# Reading a nanobody interface with a DUF721 protein

The target was a DUF721 domain-containing protein from Bacteroidota, possibly a single domain of it.

Target sequence: MRQKNDFTLAEAMRAMIQEYRLGTQLNEVRIQGLWAKLMGKTISTYTSQITVRKGVLYLTILSGPLKHELSYAKDKIRDLINEELGESYIQDVVIR

Starting nanobody (VHH) sequence: EVQLVESGGGVVQPGGSLRLSCAASGFPIRNFYMSWVRQAPGKGPEWVSAILGQRGRTYYADSVKGRFTISRDNSKNTLYLQMNSLRPEDTALYYCAKQDPPFQPSNIDISSQGTLVTVSS

Co-folded model of the target and the binder:
């Protein structure tokens, strides 16, 4: 029986993420990686920065018209992200 | 298609240095959890270092802190690992990896070949 090179490099990474407690600390990165999938190519192309601070999602949008449109969808954006994360992580959305 | 191609391994003496590269394609590395993992002969895999997301926060295993530096060039979509003060126990096959949300084993893309680092006198 082969011992240990464990085929599961993926499992080793998961264990280390849990050991360093990076899972919830990485929700910002999760949102960054999911953004294009959730919002579409056009919105993601104009989104230059995505950060989270104290439960607030800050979106930097490089298009005035898009910024205006997204300002009416802040609650929808929050709900979509929280549904994808499986927790009520985002409490508010700020469009900059 | 996600591809990760690593290079830069070789044979060095203890105390030496090497710089590993991982060229990524199919996704922008600045938006993801990017890491180096190594596997020594006869041992299980060991996470080495990570650089995360747009903020670029970095993390290191205790065994490499102060000796290794993870970095990236987002314009070249390339991840690096600078390894200084190398020791024989750093001998391993080094892989780069990309983590997709949600964070779980099935969402990790790992380079297929690895680049071998051998530290011996």
């Amino acid at each position: 029986m082969r011992q240990k090179n464990d085929f599961t490099l993926a499992e080793a990474m998961r264990a280390m993420i849990q050991e360093y407690r990076l899972g919830t600390q990485l929700n910002e990165v999760r949102i960054q990686g999911l953004w294009a999938k959730l919002m579409g190519k056009t919105i993601s192309t104009y989104t230059s920065q995505i950060t989270v601070r104290k439960g607030v999602l800050y979106l930097t949008i490089l298009s005035g018209p898009l910024k205006h449109e997204l300002s009416y969808a802040k609650d929808k954006i929050r709900d979509l992200i929280n549904e994808e994360l499986g927790e009520s992580y985002i409490q508010d959305v700020v469009i900059r | 298609e996600v591809q990760l191609v690593e290079s830069g391994g070789g044979v060095v003496q203890p105390g030496g240095s090497l710089r590993l590269s991982c060229a990524a394609s199919g996704f922008p590395i600045r938006n993801f959890y990017m890491s180096w993992v190594r596997q020594a002969p006869g041992k299980g895999p060991e996470w080495v270092s990570a650089i995360l997301g747009q903020r670029g926060r970095t993390y290191y295993a205790d065994s490499v802190k102060g000796r290794f530096t993870i970095s990236r060039d987002n314009s070249k979509n390339t991840l690096y690992l600078q390894m200084n003060s190398l020791r024989p126990e750093d001998t391993a096959l080094y892989y780069c990896a990309k983590q997709d949300p949600p964070f779980q084993p099935s969402n990790i893309d790992i380079s297929s070949q690895g680049t071998l680092v051998t530290v011996s006198s």

Residues are numbered sequentially along each chain, without an antibody numbering scheme. The site was mostly helical, with hydrophobic target residues such as L9, M13, M16, L26 and L34 alongside polar E28, R30 and Q32. A target strand, S48 to V52, offered backbone groups for hydrogen bonding.

All structures and outcomes here were predicted by a model, and none was measured. Each candidate was built from and compared with the reference, the best design up to that point.

## 1. P102→F

Binder P102 had no consistent contact with the target. Replacing it with phenylalanine was predicted to stabilize the complex, and this candidate became the reference.

F102 lay against target R30, L34 and L85, and binder P101 gained a backbone hydrogen bond to target R30. The aromatic ring probably covered nonpolar surface beyond proline's reach, outweighing some lost contact with target M13.

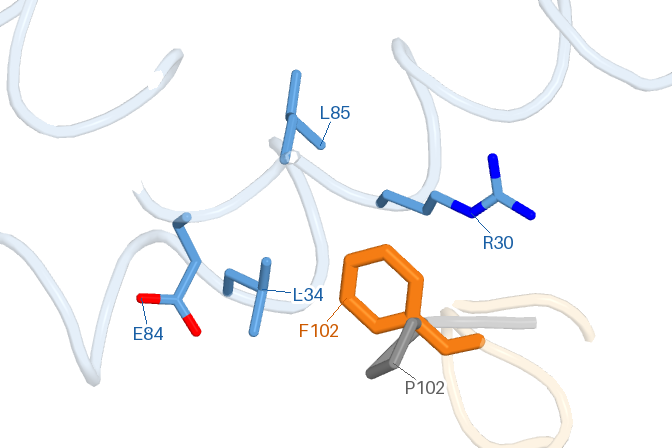
P102→F beside target R30, L34 and L85, with the old side chain gray, the new one orange and target residues blue. In every panel, a dashed line is a polar contact in that particular model; some don't hold up in repeat predictions, and the text doesn't count them.

## 2. Q99→D

Binder Q99 rested against target M13. With aspartate there, predicted affinity was lower, so the reference kept glutamine.

D99 still touched that methionine, but binder N31 lost its hydrogen bond to target G33, and binder F102 left target L85. A charge pressed against a hydrophobic side chain may have been costly.

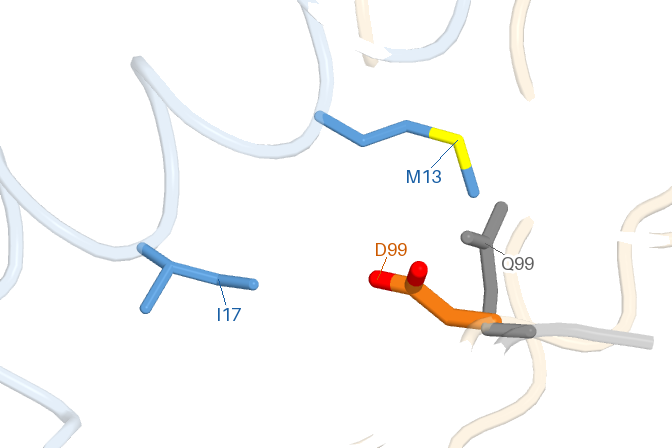
Q99→D near target M13 and I17.

## 3. R30→Y/R55→E/I110→Y

Binder R30 and R55 hydrogen-bonded to the target backbone at S48 and V52, respectively. R55 also formed a salt bridge with target E28, while binder I110 touched target L9. The combination gave a large predicted loss and was dropped.

The model could not place this nanobody reliably. Turning the salt bridge into a pair of negative charges was a plausible cause, though no substitution was isolated.

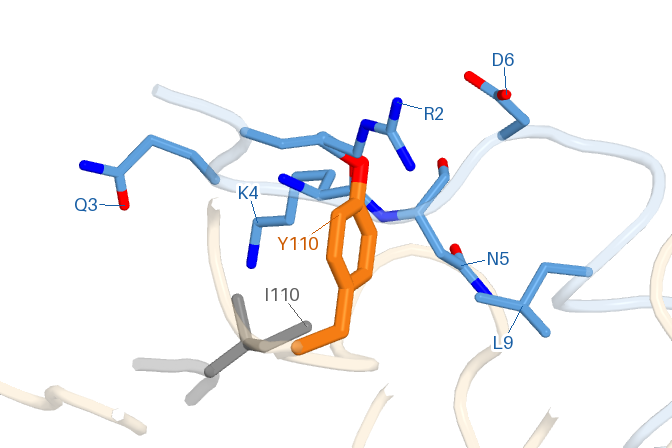
I110→Y near target N5, D6 and L9.

## 4. N31→L/Y33→W

Binder N31 contacted target Q32 and shared a backbone hydrogen bond with target G33; binder Y33 met target M13 and M16. This candidate underperformed in silico and was set aside.

Both new residues kept those contacts, with L31 adding target I50 and W33 adding target I17, L22 and L26. However, hydrogen bonds to target V52 and R14 disappeared. The extra bulk may have shifted the fit elsewhere.

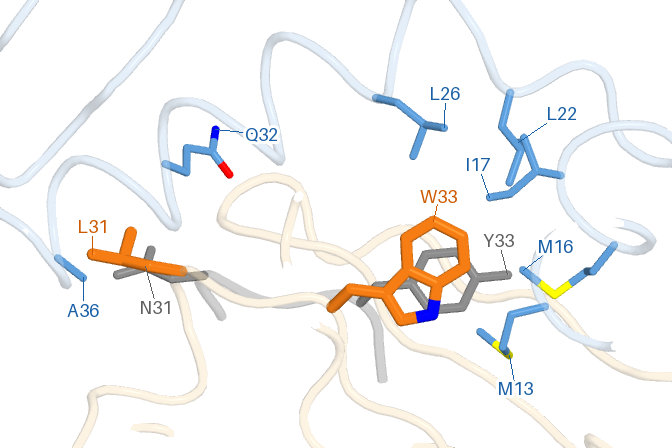
Y33→W and N31→L with target M13, M16, I17, L26 and Q32.

## 5. L52→Y/P101→S

Binder L52 grazed target L22, L26 and V29, while binder P101 leaned on target R30 and hydrogen-bonded to it through the backbone. The modelled interaction became much weaker, and the reference stood.

No dependable arrangement emerged. Tyrosine might have crowded the helical surface, or serine might have loosened the binder loop.

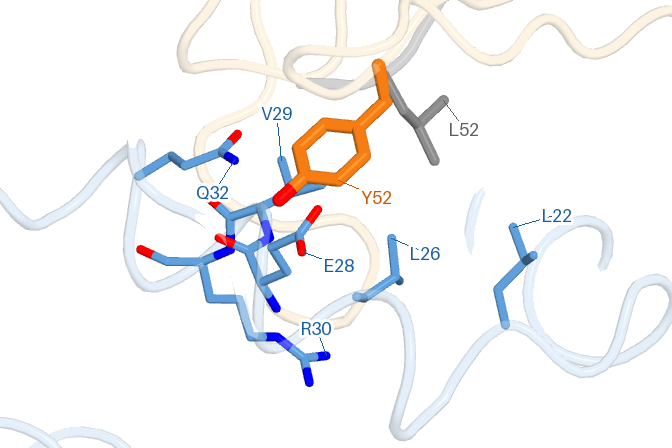
L52→Y, overlaid on the reference pose, among target L22, L26 and V29.

## 6. N31→A/F102→W

Binder N31 engaged target Q32 and G33, and binder F102 covered target R30, L34 and L85. Together the substitutions were predicted to destabilize the complex severely, and neither was kept.

The binding geometry was too uncertain to interpret. Tryptophan may have been too large for phenylalanine's niche, but the alanine could equally have been responsible.

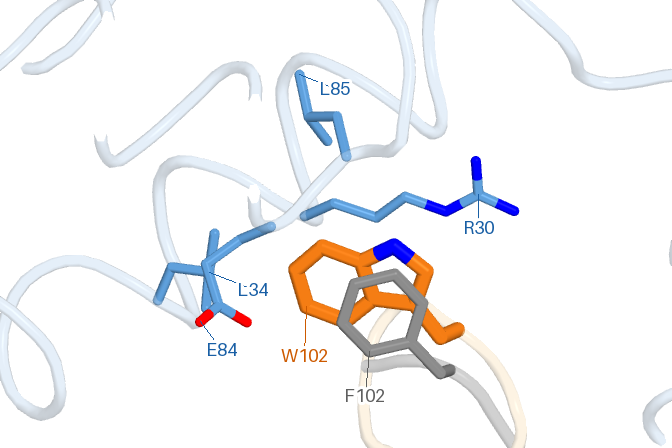
F102→W beside target R30, L34, E84 and L85.

## 7. N31→L

Here leucine alone replaced binder N31, the partner of target Q32 and G33. Predicted affinity was far lower, leaving the reference in place.

There was no trustworthy pose to explain the drop. The same substitution had fared less badly alongside Y33→W, a reminder that a substitution's effect can depend on its companions.

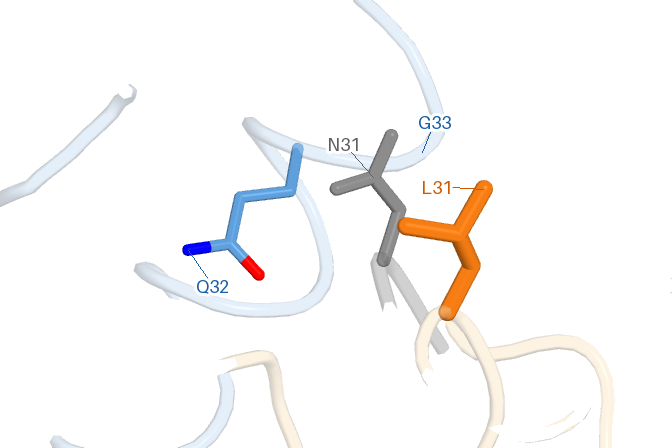
N31→L next to target Q32 and G33.

## 8. Y33→P/Q54→R/P105→S

Binder Y33 touched target M13 and M16, and binder P105 touched target F7 and A10. Binder Q54 nestled among target Q32, Q49 and I50, hydrogen-bonding to Q32 and the I50 backbone. A large predicted loss ruled this candidate out.

Its placement was unresolved. Arginine may have fitted poorly beside the target strand, although adding one proline and removing another could also have reshaped the loops.

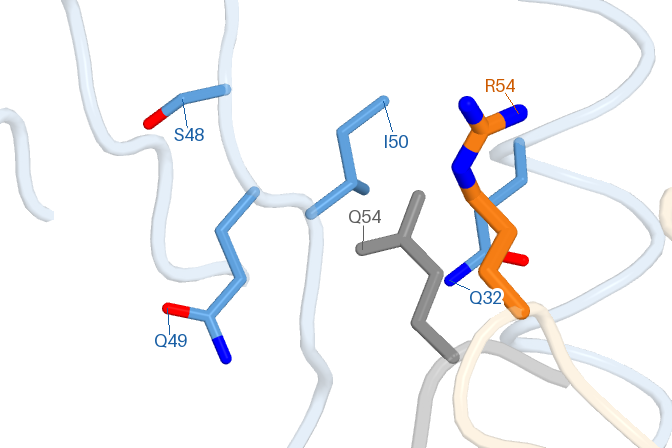
Q54→R with target Q32, S48, Q49 and I50.

## 9. Q54→K/R57→K/P105→N

Binder Q54 linked target Q32 and I50, binder R57 hydrogen-bonded to target Q25, and binder P105 met target F7 and A10. The candidate underperformed badly in silico and was discarded.

Again the model settled on no reliable complex. This candidate and the previous one both replaced Q54 and P105, casting suspicion on those changes without separating them.

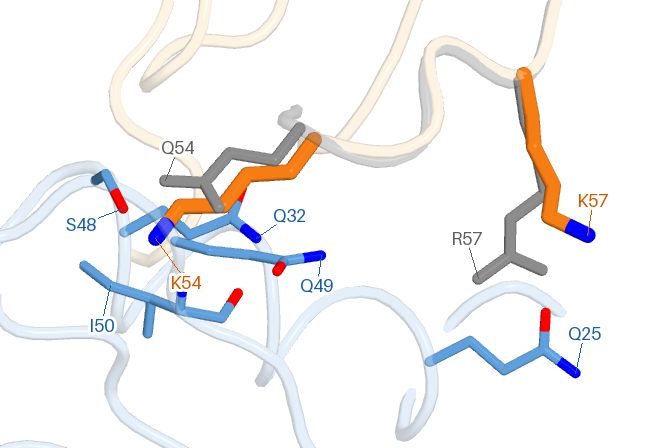
Q54→K and R57→K, overlaid on the reference pose, with target Q25, Q32 and I50.

## 10. Y59→A/I110→V

Binder Y59 lay against target Y20 and L22, and binder I110 against target L9. Predicted affinity was essentially unchanged, so the reference was retained.

A59 touched target M16 and Y20, while V110 had no persistent partner. Neither larger side chain appeared essential in this setting.

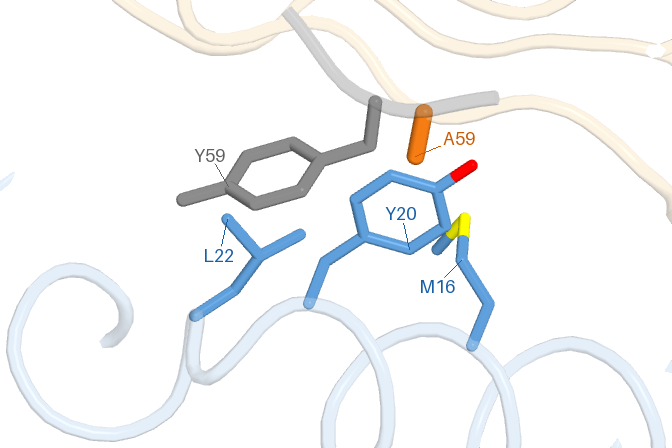
Y59→A near target M16, Y20 and L22.

## 11. Y33→V/R57→K

Binder Y33 contacted target M13 and M16, and binder R57 hydrogen-bonded to target Q25. The modelled interaction got stronger, and both substitutions entered the reference.

V33 only brushed target L26 and V29, and K57 made no lasting contact. Meanwhile, binder W47 gained contact with target A12, and binder A50 with target M16. A smaller residue at position 33 may have let the nanobody framework settle closer, though the lysine's share was unknown.

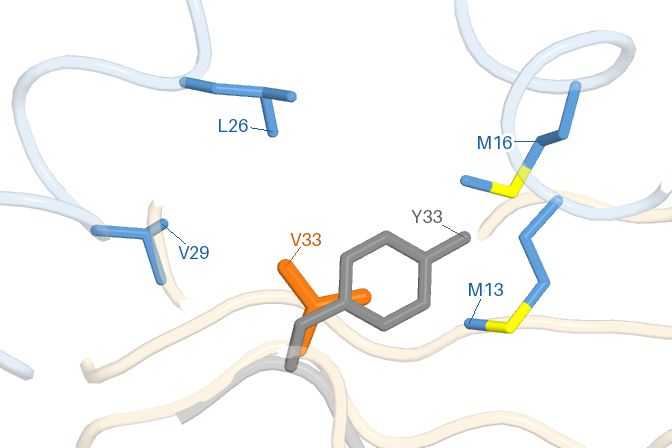
Y33→V among target M13, M16, L26 and V29.

## 12. F32→Y/Q54→I/P101→E

Binder F32 touched target G33, binder Q54 hydrogen-bonded to target Q32 and I50, and binder P101 met target R30, G33 and L34. The result was a predicted loss, and nothing was carried forward.

Y32 added a hydrogen bond to the target G33 backbone. I54 preserved the packing but lost the bond to target I50, which a hydrocarbon side chain cannot make. E101 kept its backbone bond to target R30 but no longer lay against it. Either loss might have outweighed the added bond.

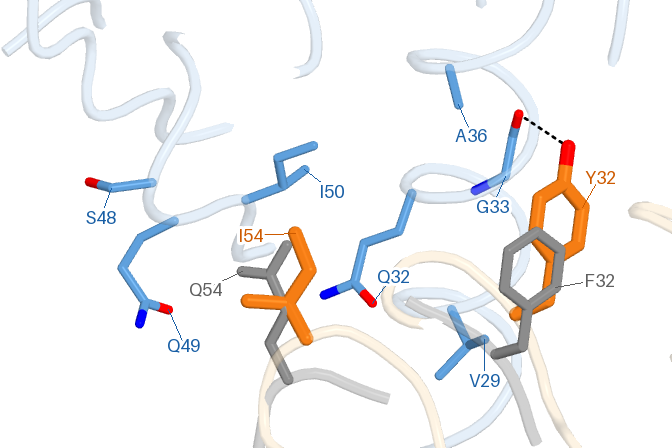
Q54→I and F32→Y with target Q32, G33, Q49 and I50.

## 13. Q99→D/P101→A/D109→E

Binder Q99 rested on target M13, binder P101 contacted target R30, G33 and L34, and binder D109 had no regular partner. This candidate outperformed the reference in silico and replaced it.

A101 fitted against target L26, V29 and R30, keeping the backbone hydrogen bond. D99 only skimmed target M13, and E109 remained unengaged. Alanine may have let the loop resettle, easing aspartate away from the methionine it touched in candidate 2. That would reconcile the two outcomes, but no single substitution could be credited.

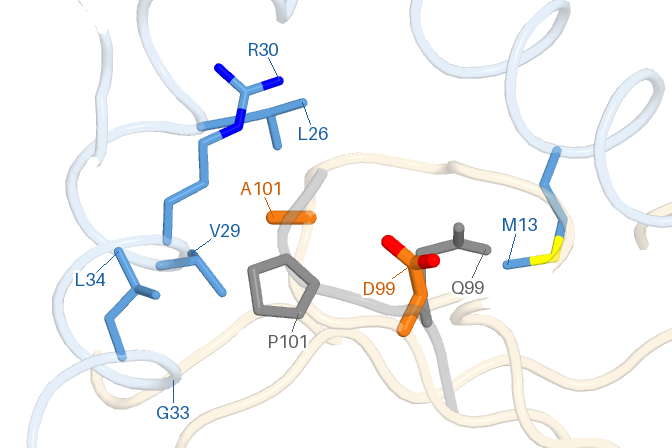
P101→A and Q99→D with target M13, L26, V29 and R30.

## 14. Y59→V/D99→Q/A101→P

Binder Y59 met target Y20 and L22, binder D99 grazed target M13, and binder A101 sat against target L26, V29 and R30. The substitutions were predicted to destabilize the complex and were not adopted.

V59 contacted target M16 and Y20, and Q99 regained fuller contact with target M13. P101 held target R30 but lost L26 and V29. Undoing the loop changes may have hurt, though valine could also have contributed.

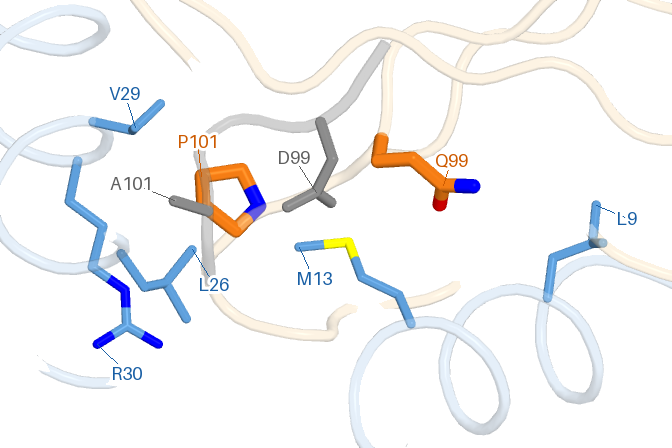
A101→P and D99→Q with target M13, L26, V29 and R30.

## 15. S35→G/Y59→V/A101→P

Binder S35 lightly touched target M13, while binder Y59 met target Y20 and L22, and binder A101 met target L26, V29 and R30. Predicted affinity was lower, and the reference stayed.

G35 remained marginal, and V59 again met target M16 and Y20. This time P101 kept alanine's contacts, but binder F103 lost target M13, I17 and L26. Proline may have constrained the loop unfavorably in both candidates, although both also carried Y59→V.

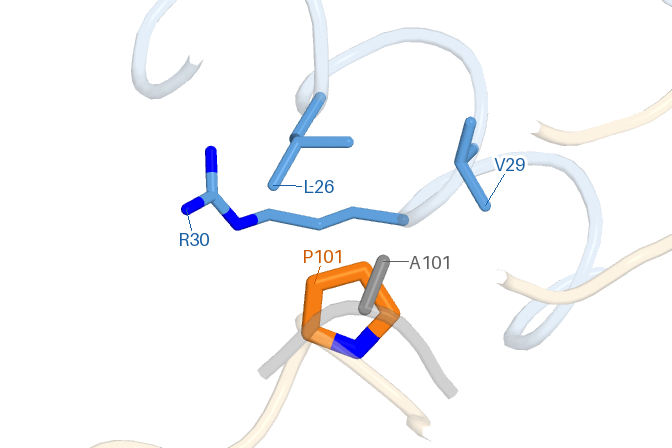
A101→P beside target L26, V29 and R30.

## 16. N31→P/I110→T

Binder N31 contacted target Q32 and hydrogen-bonded to target G33, and binder I110 touched target L9. The modelled interaction held about level, and the reference was kept.

P31 still met target Q32 but lacked the backbone bond, consistent with proline having no amide hydrogen. T110 made only glancing contact with target L9. The bond thus seemed dispensable here, and the contacts did not explain why proline was tolerated when leucine had not been.

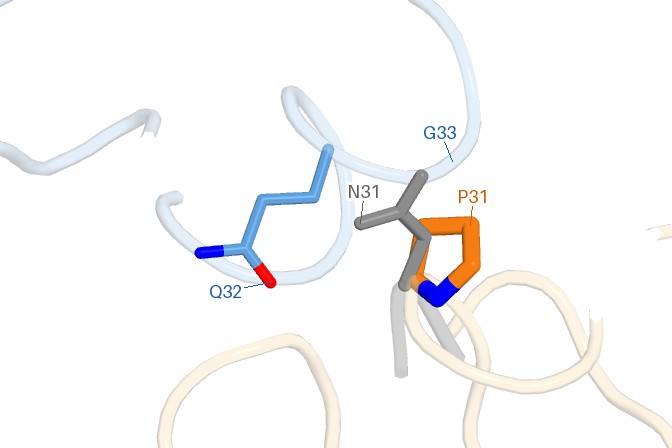
N31→P next to target Q32 and G33.

## 17. Q54→K/D100→P/F103→W

Binder Q54 bridged target Q32 and I50, and binder D100 brushed target R30. Binder F103 covered target M13, I17 and L26, with a backbone hydrogen bond to target R14. The predicted loss was large, and the candidate was rejected.

No credible docking remained to inspect. Loss of the glutamine, a stiffened loop or an oversized ring could each have contributed.

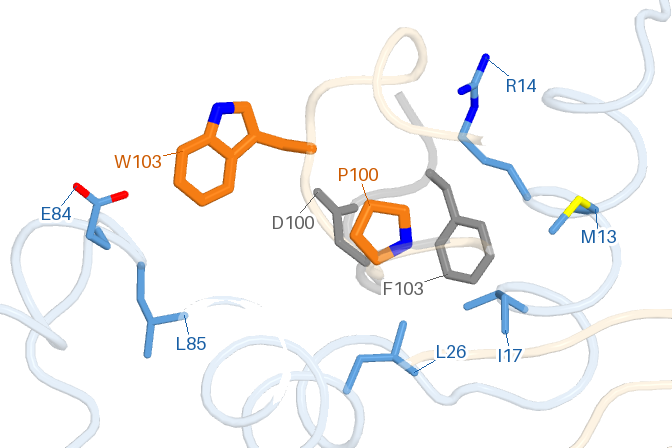
F103→W and D100→P, overlaid on the reference pose, with target M13, R14, I17 and L26.

## 18. F32→Y/G53→A/Q54→K

Binder F32 lay on target G33, binder G53 skimmed target V29 and Q32, and binder Q54 engaged target Q32, Q49 and I50. The modelled interaction got far weaker, so the reference was unchanged.

A53 reached target V29, but Y32 lost steady contact and K54 merely grazed target Q32. Hydrogen bonds from binder R30 and N31 to the target also vanished. This side of the interface apparently loosened, in line with the other Q54 replacements, though the added methyl at position 53 might also have interfered.

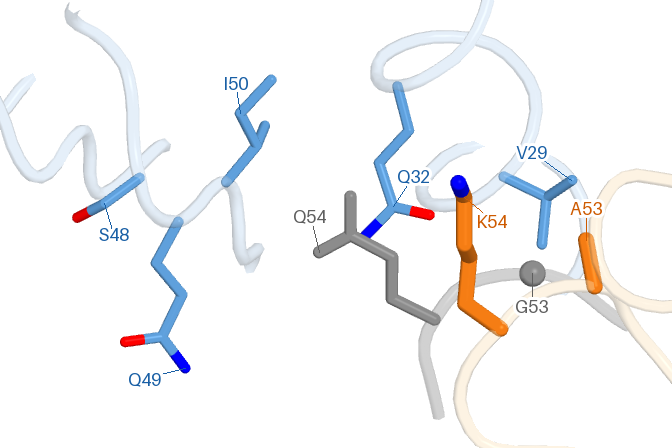
Q54→K and G53→A with target V29, Q32, Q49 and I50.

## The resulting design and its lessons

Candidate 13 was the best overall, with predicted affinity far higher than the start and a confidently modelled interface. It carried Y33→V/R57→K/Q99→D/P101→A/P102→F/D109→E.

Final sequence: EVQLVESGGGVVQPGGSLRLSCAASGFPIRNFVMSWVRQAPGKGPEWVSAILGQRGKTYYADSVKGRFTISRDNSKNTLYLQMNSLRPEDTALYYCAKDDAFFQPSNIEISSQGTLVTVSS

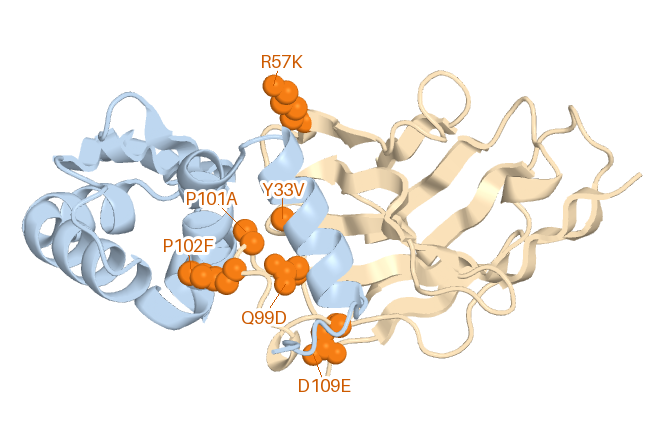
The whole final complex, with the target pale blue, the binder pale orange and side chains that differ from the start as orange spheres.

The predictions favored hydrophobic coverage of the target helices. The clearest evidence was for phenylalanine at binder position 102, against target R30 and L34. Binder F103 covered target M13, I17 and L26, and binder W47 covered target M16 and Y20. Small nonpolar residues suited binder positions 33 and 101, though both arrived with other substitutions. Binder positions 59 and 110 tolerated some smaller side chains.

Along the target strand, the favored design used polar partners: binder R30, Q54 and R55 hydrogen-bonded to the backbone, and R55 also paired with target E28. Every candidate that replaced Q54 showed a predicted loss, although none changed it alone.

The predictions argued against leucine at binder position 31 and against aspartate at 99 as a lone change. More tentatively, they disfavored a positive charge at binder position 54, a negative charge at 55, and bulkier aromatic residues at 33, 52, 102 and 103.